The starting design was a 113-residue nanobody (VHH), modelled against immunity protein 8 of a polymorphic toxin system from Actinomycetes. Every structure and every effect on binding described here came from computation, not experiment.

Target sequence: MINGGRAALKSLDLDPDPSTLPGDPSEFALIARMIVGPPDSPGEESFDVTVCSPEWLAKTCREVGGIYNARHHVVVRVEDFDVRKLRAWLAARVNEVEADTWSEIGERLGRVGYWEFEDYRT

Starting nanobody, numbered sequentially rather than by an antibody scheme: DVQLQASGGGSVQAGGSLRLSCVASQNINSFFFMGWYRQVPGSQRERVALISKDGASYAGSVEGRFTISRDNAKNSIYLQMNNLKPEDSAVYYCRAVDDGSYWGQGTQVTVSS

In silico complex, binder last:
């Protein structure tokens, strides 16, 4: 119904809070929950991305038997972890998405992060 | 707005020890983690050791020789460096990370043979 346009990142929440991460700080993984919608209206959709270190990814891959599907993962070196930079990077990825309908925008964003309605598009 | 003050560098002969200190301007429990990095001129900074409330990790080249620790009451982390080698010579930087990433000024460590 709504004309297409460009998606905008409206908020970013990290889960768990990075201050409560257990164990080895070089082996982190967080869910980045993105709220995305049209820049000038109240519509919004939720997309999840796993943000993880290379060390975490390597460990996880070993633990599941050597082959791990890292769909919807963003890998960040510990040296470069900075939530402000991460937010800006994700916002840029979201802003690259443009389509004729909001439904099509949601499908394209599903290539970046897990869309909560991915299983309901029928 | 976060300030980190590193100190404890100096010159030492190979096999010697040094202890680095880094004092933060705020409660270190507010950081996700802190750590020490080092840099030789012309190279990228390399990770030496990281510490959080729940654990620590070390670069392979320093494991068993270096120990990172924290003292919450003093808003400080430390790096105890034992059995120092000439290749450990570098500027050592303290880092703290929360929503942002903050670096101290660095302290020179020089290990002579």
């Amino acid at each position: 119904m709504i004309n297409g346009g460009r998606a905008a990142l409206k908020s970013l929440d990290l889960d768990p809070d990075p201050s409560t991460l257990p164990g080895d700080p070089s082996e982190f993984a967080l869910i980045a929950r993105m709220i995305v919608g049209p820049p000038d209206s109240p519509g919004e959709e939720s997309f999840d991305v796993t943000v993880c270190s290379p060390e975490w990814l390597a460990k996880t891959c070993r633990e599941v038997g050597g082959i791990y599907n890292a769909r919807h993962h963003v890998v960040v070196r510990v040296e470069d972890f900075d939530v402000r930079k991460l937010r800006a990077w994700l916002a840029a990825r979201v802003n690259e998405v443009e389509a004729d309908t909001w439904s099509e925008i949601g499908e394209r964003l599903g290539r970046v992060g897990y869309w909560e309605f991915e299983d309901y598009r029928t | 707005d976060v300030q980190l003050q590193a100190s404890g560098g100096g010159s030492v002969q190979a096999g010697g020890s040094l202890r680095l200190s880094c004092v933060a301007s705020q409660n270190i429990n507010s950081f996700f983690f802190m750590g020490w990095y080092r840099q030789v001129p012309g190279s990228q900074r390399e990770r030496v050791a990281l510490i959080s409330k729940d654990g620590a990790s070390y670069a392979g080249s320093v494991e068993g020789r270096f120990t990172i620790s924290r003292d919450n009451a003093k808003n400080s982390i430390y790096l105890q460096m034992n059995n120092l080698k000439p290749e450990d010579s570098a500027v050592y930087y303290c880092r703290a990370v929360d929503d942002g990433s903050y670096w101290g000024q660095g302290t020179q460590v020089t290990v002579s043979s």

The nanobody sat across two stretches of the target, roughly residues 18–26 and 78–84. Its F32, F33 and L50 covered a nonpolar patch formed by target P18, P25, V78 and F81, while framework R47 made salt bridges with target E55 and E79. CDR2 lay along the target's P22–S26 loop. In CDR3, R95 hydrogen-bonded to the backbone of target V78, E79 and F81, and D99 paired backbone to backbone with target V83 and R84.

## Candidate 1: F32V, G55P, G100S

F32, in CDR1, had rested on target P18, S19 and F81. G55 had grazed target G23 and P25, and G100 had grazed target D82 and R84. Set against the starting design, the variant was predicted to bind far more weakly, and no reliable complex emerged. Lost aromatic surface or restricted loop backbones could have been responsible, but the three changes could not be separated.

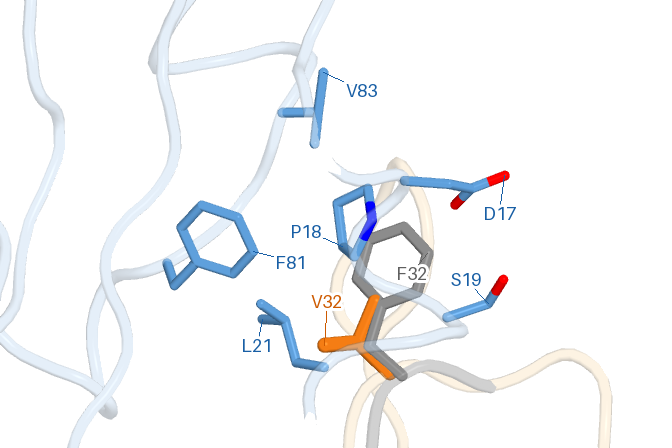
F32V laid onto the earlier pose near target P18, S19 and F81, with the old side chain gray, the new one orange and target residues blue. The close-ups each come from a single predicted structure, whose polar contacts are dashed; a bond that most other predictions lack is treated as absent in the text.

## Candidate 2: D54S

D54, in CDR2, had leaned on target P22. Serine yielded a binder expected to grip more firmly, and this became the parent sequence. S54 kept the proline contact and added a hydrogen bond to the backbone of target L21. A small neutral hydroxyl probably suited this acid-rich surface better than a carboxylate.

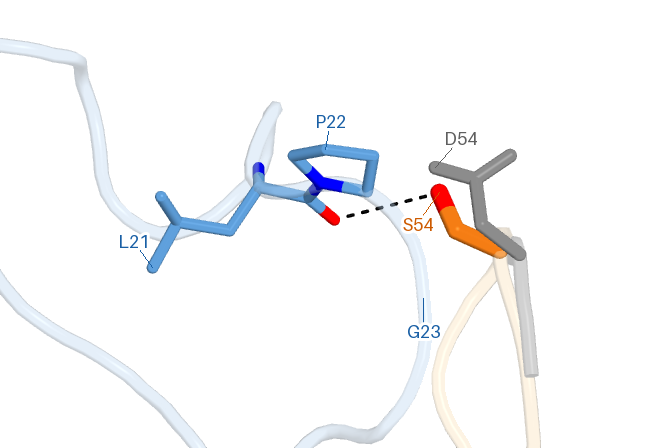
D54S beside target L21, P22 and G23.

## Candidate 3: S57G

S57, also in CDR2, had hydrogen-bonded to target D24. S57G was a predicted gain for binding and was carried forward. Glycine only brushed target D24 and P25, and the binder lost both S52's packing on target P25 and S54's hydrogen bond. However, R47 now reached target S26. Removing the side chain may have let the surfaces settle together more comfortably.

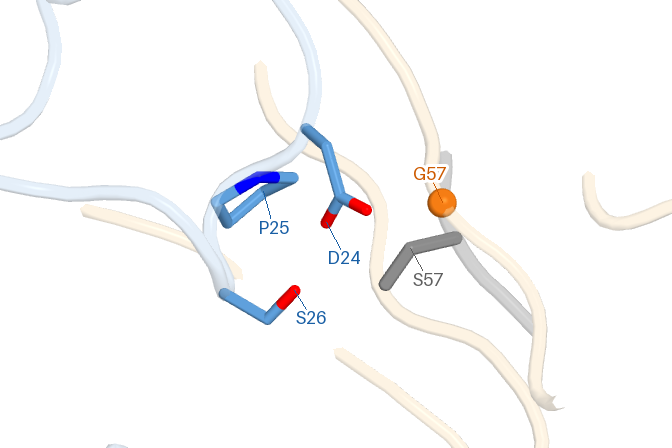
S57G beside target D24, P25 and S26.

## Candidate 4: I51R

I51, in CDR2, had made only glancing contact with target P25. With arginine there, binding was expected to stay level, and the parent sequence was retained. R51 was just as marginal, while S54 traded its packing on target P22 for the bond to target L21. The side chain at 51 probably contributed little to the interface.

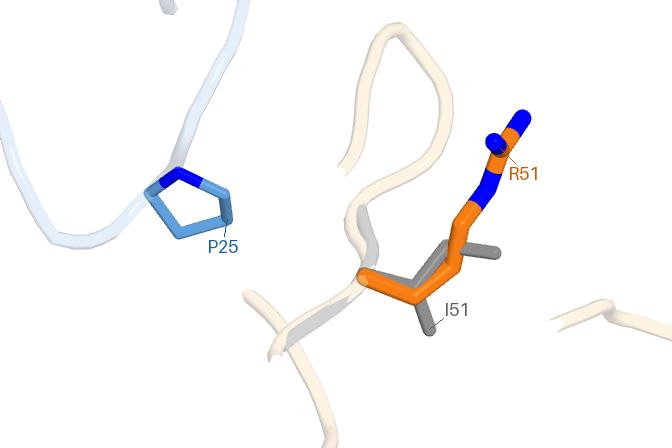
I51R near target P25.

## Candidate 5: G57D, D99N, G100R

G57 had lain near target D24 and P25, D99 had paired with the backbone of target V83 and R84, and G100 had skirted target D82 and R84. The prediction flagged a large affinity loss, with no dependable pose. An acid near target D24 and an arginine near target R84 were both plausible sources of repulsion, though neither was tested alone.

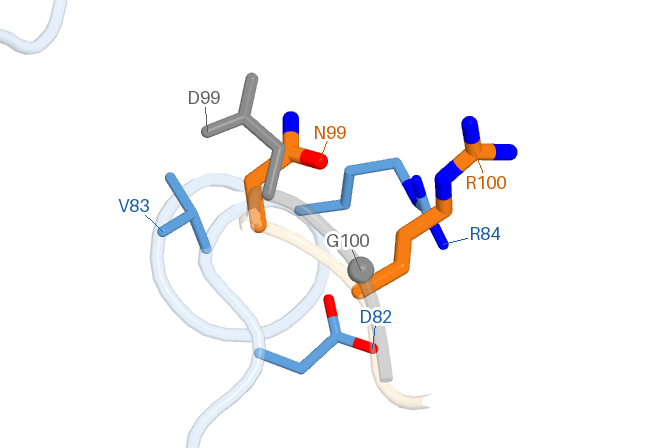
D99N and G100R laid onto the earlier pose beside target D82, V83 and R84.

## Candidate 6: S52M

S52, in CDR2, had lightly touched target L21, G23 and P25. S52M severely compromised predicted affinity, leaving no trustworthy placement of the binder. The serine apparently occupied a space against the target loop that was too tight for methionine.

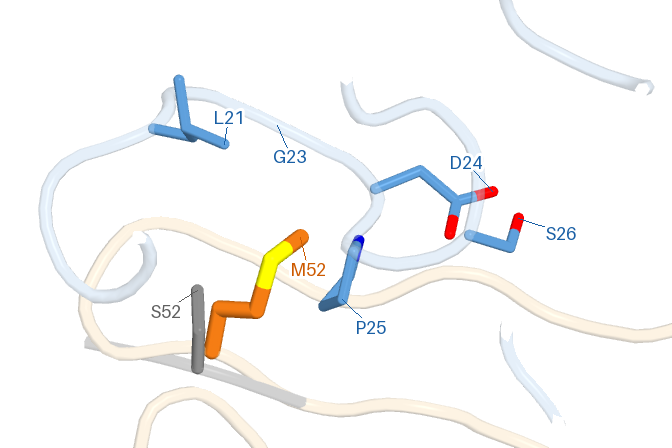
S52M laid onto the earlier pose beside target L21 and G23–S26.

## Candidate 7: Y58E

Y58, at the end of CDR2, had just reached target D24. Compared with the parent sequence, the variant's computed binding was inferior. E58 pressed against that aspartate, and nearby contacts shifted, with R47 leaving target S26. Repulsion between the two carboxylates was the likely cost.

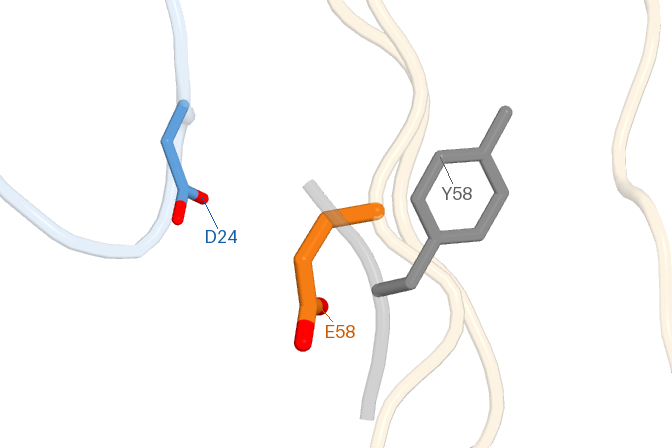
Y58E beside target D24.

## Candidate 8: V97R

V97, in CDR3, had grazed target F81. Arginine gave a binder predicted to hold the target less firmly. R97 hydrogen-bonded to the backbone of target F81, but R95 lost its bonds to target V78 and F81, and F32 lost its packing on that ring. The long side chain seemed to displace more useful interactions than it supplied.

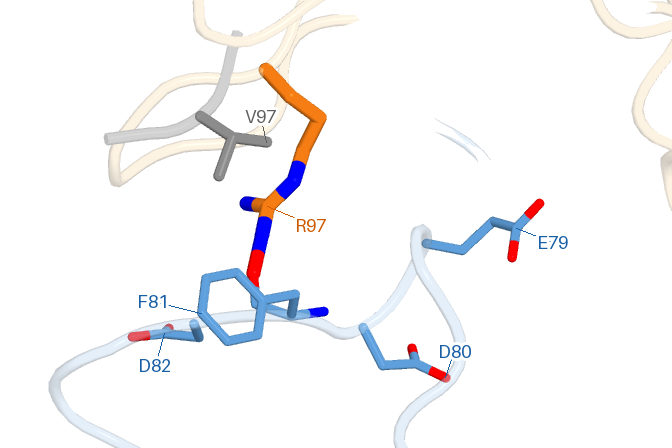
V97R beside target E79, D80, F81 and D82.

## Candidate 9: L50F

L50, in CDR2, had nestled against target P25, S26 and V78. L50F was a heavy loss for modelled binding, and no convincing complex was found. Although still hydrophobic, the rigid ring was probably too large for the space leucine filled.

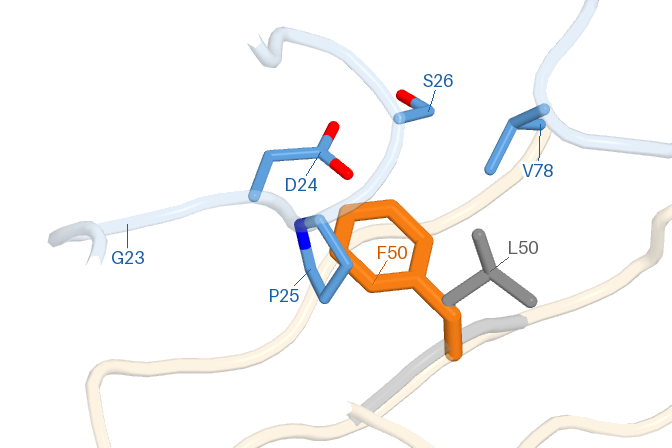
L50F laid onto the earlier pose beside target G23–S26 and V78.

## Candidate 10: S101D

S101, in CDR3, had sat at the fringe of target F81 and D82. With aspartate there, binding was expected to decrease. D101 placed its charge close to target D82, and D99 lost its backbone bond to target R84. Repulsion plausibly disturbed the neighboring backbone pairing.

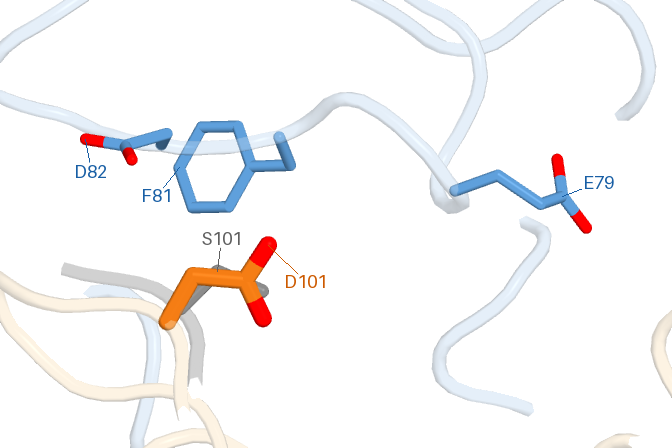
S101D beside target E79, F81 and D82.

## Candidate 11: F31W, F33G, G55A

In CDR1, F31 had skimmed target S19, and F33 had covered target P25 and V78. G55 had bordered target G23 and P25. A large drop in affinity was forecast, and the pose became uncertain. Stripping the ring from position 33 was a natural suspect, although this was also the second poorly faring combination to replace G55.

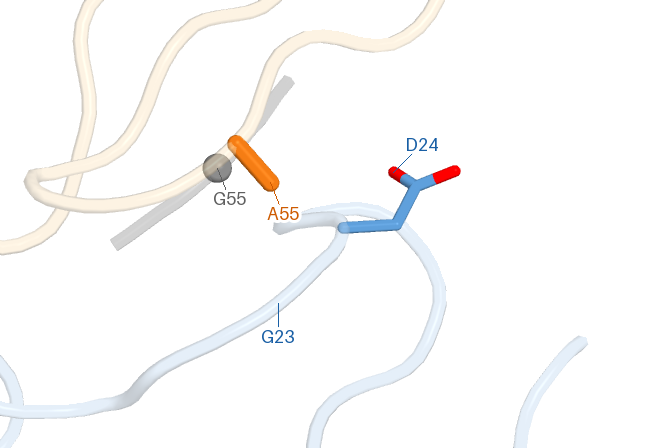
G55A beside target G23 and D24.

## Candidate 12: K53S

K53, in CDR2, had made slight contact with target S19. K53S left predicted affinity essentially intact, and the parent sequence stood. Serine touched the same residue just as lightly, and S54 regained its bond to target L21. Neither lysine's length nor its charge appeared necessary.

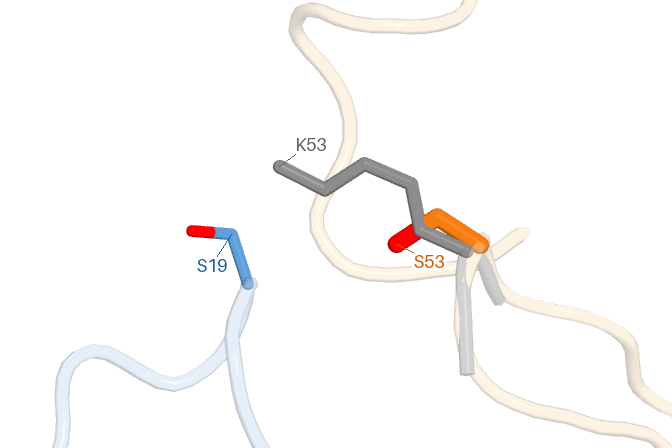
K53S beside target S19.

## Candidate 13: G57M

G57 had left only backbone facing target D24 and P25. Against the parent sequence, the methionine variant was computed to bind more weakly. M57 packed on target D24 and S26, while R47 lost its hold on the latter. Like the original serine, methionine may have obstructed an approach that glycine allowed.

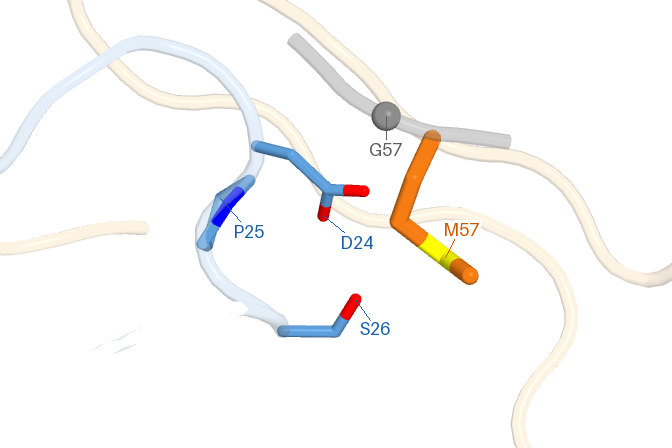
G57M beside target D24, P25 and S26.

## Candidate 14: S54W, G57K, G100D

S54 had rested on target P22, G57 near target D24 and P25, and G100 near target D82 and R84. The changes produced a binder expected to grip far less firmly, with no credible pose. Crowding along CDR2 or an acid beside target D82 might have explained this, but no single cause could be assigned.

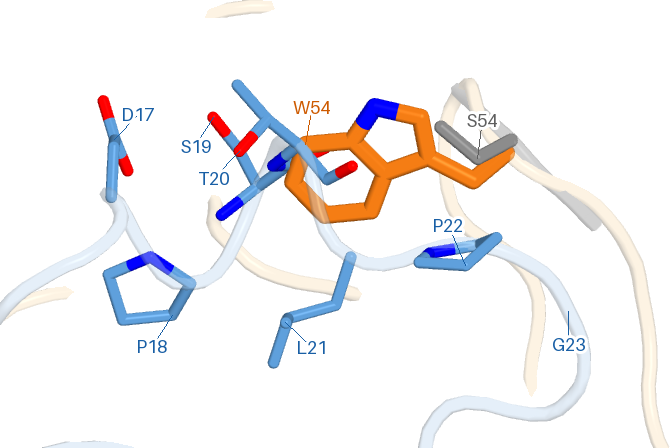
S54W laid onto the earlier pose beside target D17–G23.

## Candidate 15: L50I, I51G, S54T

L50 had contacted target P25, S26 and V78, I51 had grazed target P25, and S54 had touched target P22. The combination was a predicted loss for binding. I50 no longer reached target S26, G51 remained peripheral, and T54 bonded to the backbone of target L21. Altered branching at 50 or a looser strand at 51 could each have contributed.

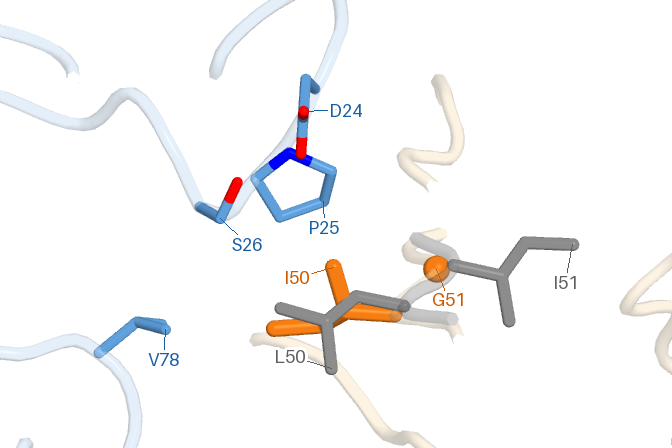
L50I and I51G beside target D24, P25, S26 and V78.

## Candidate 16: F33W, V97T, D98G

F33 had lain on target P25 and V78, while V97 and D98 had only brushed target F81 and V83, respectively. Binding was expected to increase, and all three changes entered the parent sequence.

W33 kept the old contacts and extended to target P18, F28 and F81. T97 packed on target D82, and G98 formed a backbone hydrogen bond with target V83. F32 shifted from target S19 toward target L14 and V83, and framework Y37 hydrogen-bonded to target E79. The larger indole probably filled the nonpolar patch better, though the gain belonged to the set.

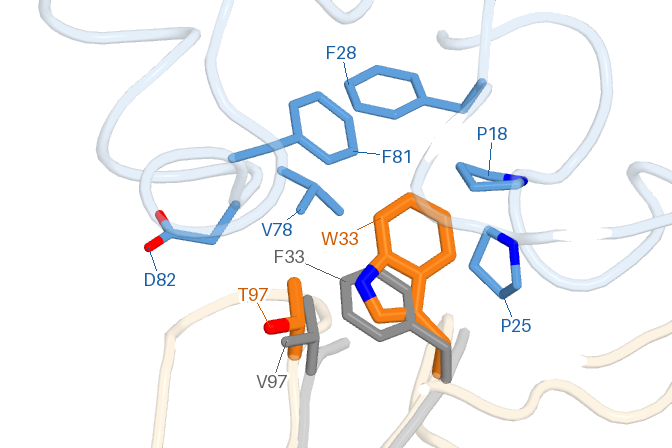
F33W and V97T beside target P18, P25, F28, V78, F81 and D82.

## Candidate 17: G98D

G98 had paired with the backbone of target V83, and this change restored the original aspartate. The prediction pointed to an affinity loss. D98 lost that bond, and the contacts of F32 with target L14 and T97 with target D82 disappeared, as did Y37's bond to target E79. This isolated a contribution from glycine, whose flexibility probably let CDR3 align with the target backbone.

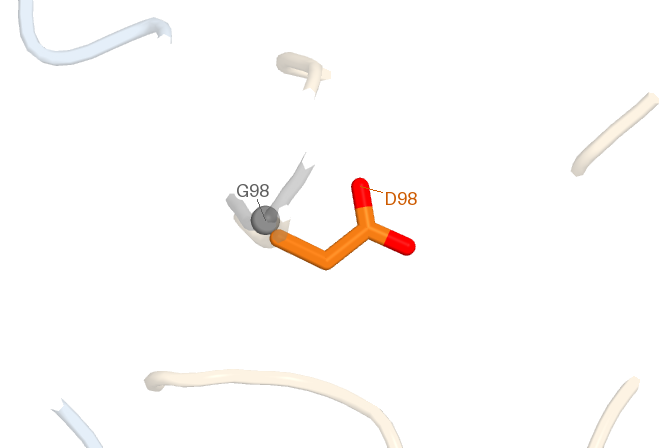
G98D, with no target residue close enough to be drawn.

## Candidate 18: W33F, T97V, D99L

W33 had spanned the nonpolar patch, and T97 had rested on target D82. D99 had by now added a salt bridge with target R84 to its backbone pairing. These changes weakened predicted affinity. F33 retreated to target P25 and V78, and V97 packed on target F81. L99 kept the backbone bonds but not the salt bridge, and G98 lost its bond to target V83. Glycine alone evidently could not preserve the arrangement.

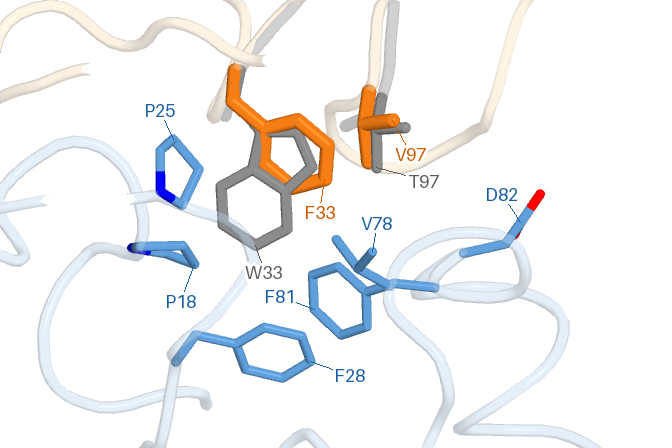
W33F and T97V beside target P18, P25, F28, V78, F81 and D82.

## Candidate 19: L50Q

L50 had remained seated on target P25, S26 and V78. Set against the parent sequence, the glutamine variant's predicted binding was far inferior, with no well-defined complex. A polar amide probably suited the proline and valine poorly. Together with L50F, this suggested that the site selected for both shape and hydrophobicity.

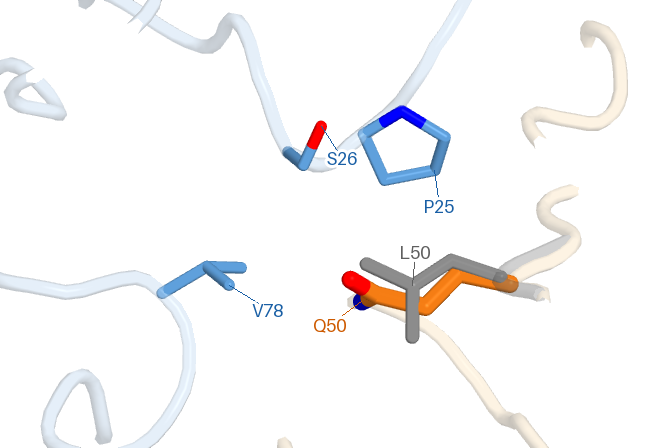
L50Q laid onto the earlier pose beside target P25, S26 and V78.

## The final design and the target's preferences

Candidate 16 was the best overall, carrying F33W, D54S, S57G, V97T and D98G. It was predicted to bind far better than the starting design, through a confidently modelled interface.

Final nanobody: DVQLQASGGGSVQAGGSLRLSCVASQNINSFFWMGWYRQVPGSQRERVALISKSGAGYAGSVEGRFTISRDNAKNSIYLQMNNLKPEDSAVYYCRATGDGSYWGQGTQVTVSS

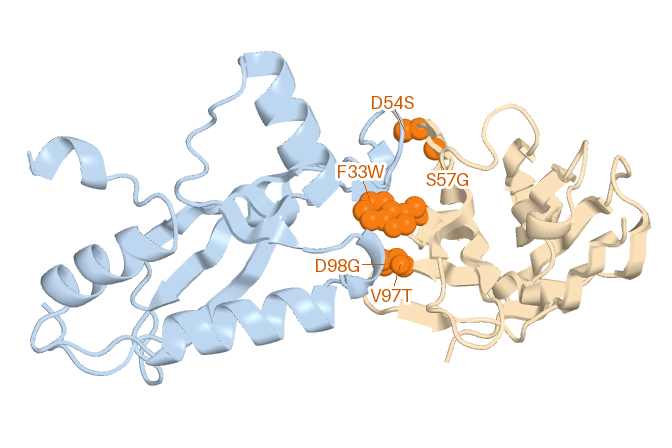
The final complex, with the target pale blue, the binder pale orange and side chains differing from the start as orange spheres.

The predictions favored a hydrophobic center, with binder F32 and W33 covering the patch around target P18, P25, V78 and F81, and leucine specifically at 50. Binder Y37, R47 and R95 converged on target E79, although they were never varied. Along the target's loop, small residues were preferred: serine at binder 52 and 54, and glycine at 57. In CDR3, the favored arrangement used G98 and D99 to pair with the backbone of target V83 and R84, with a compact residue at 97.

Binder positions 51 and 53 tolerated the changes tried, whereas the glycines at 55 and 100 were replaced only in combinations that fared badly. The predictions argued against long side chains at 52, 57 and 97, an aromatic or polar replacement at 50, and acids at 54, 58, 98 or 101. Added contacts were not enough when they crowded a neighbor or brought like charges together.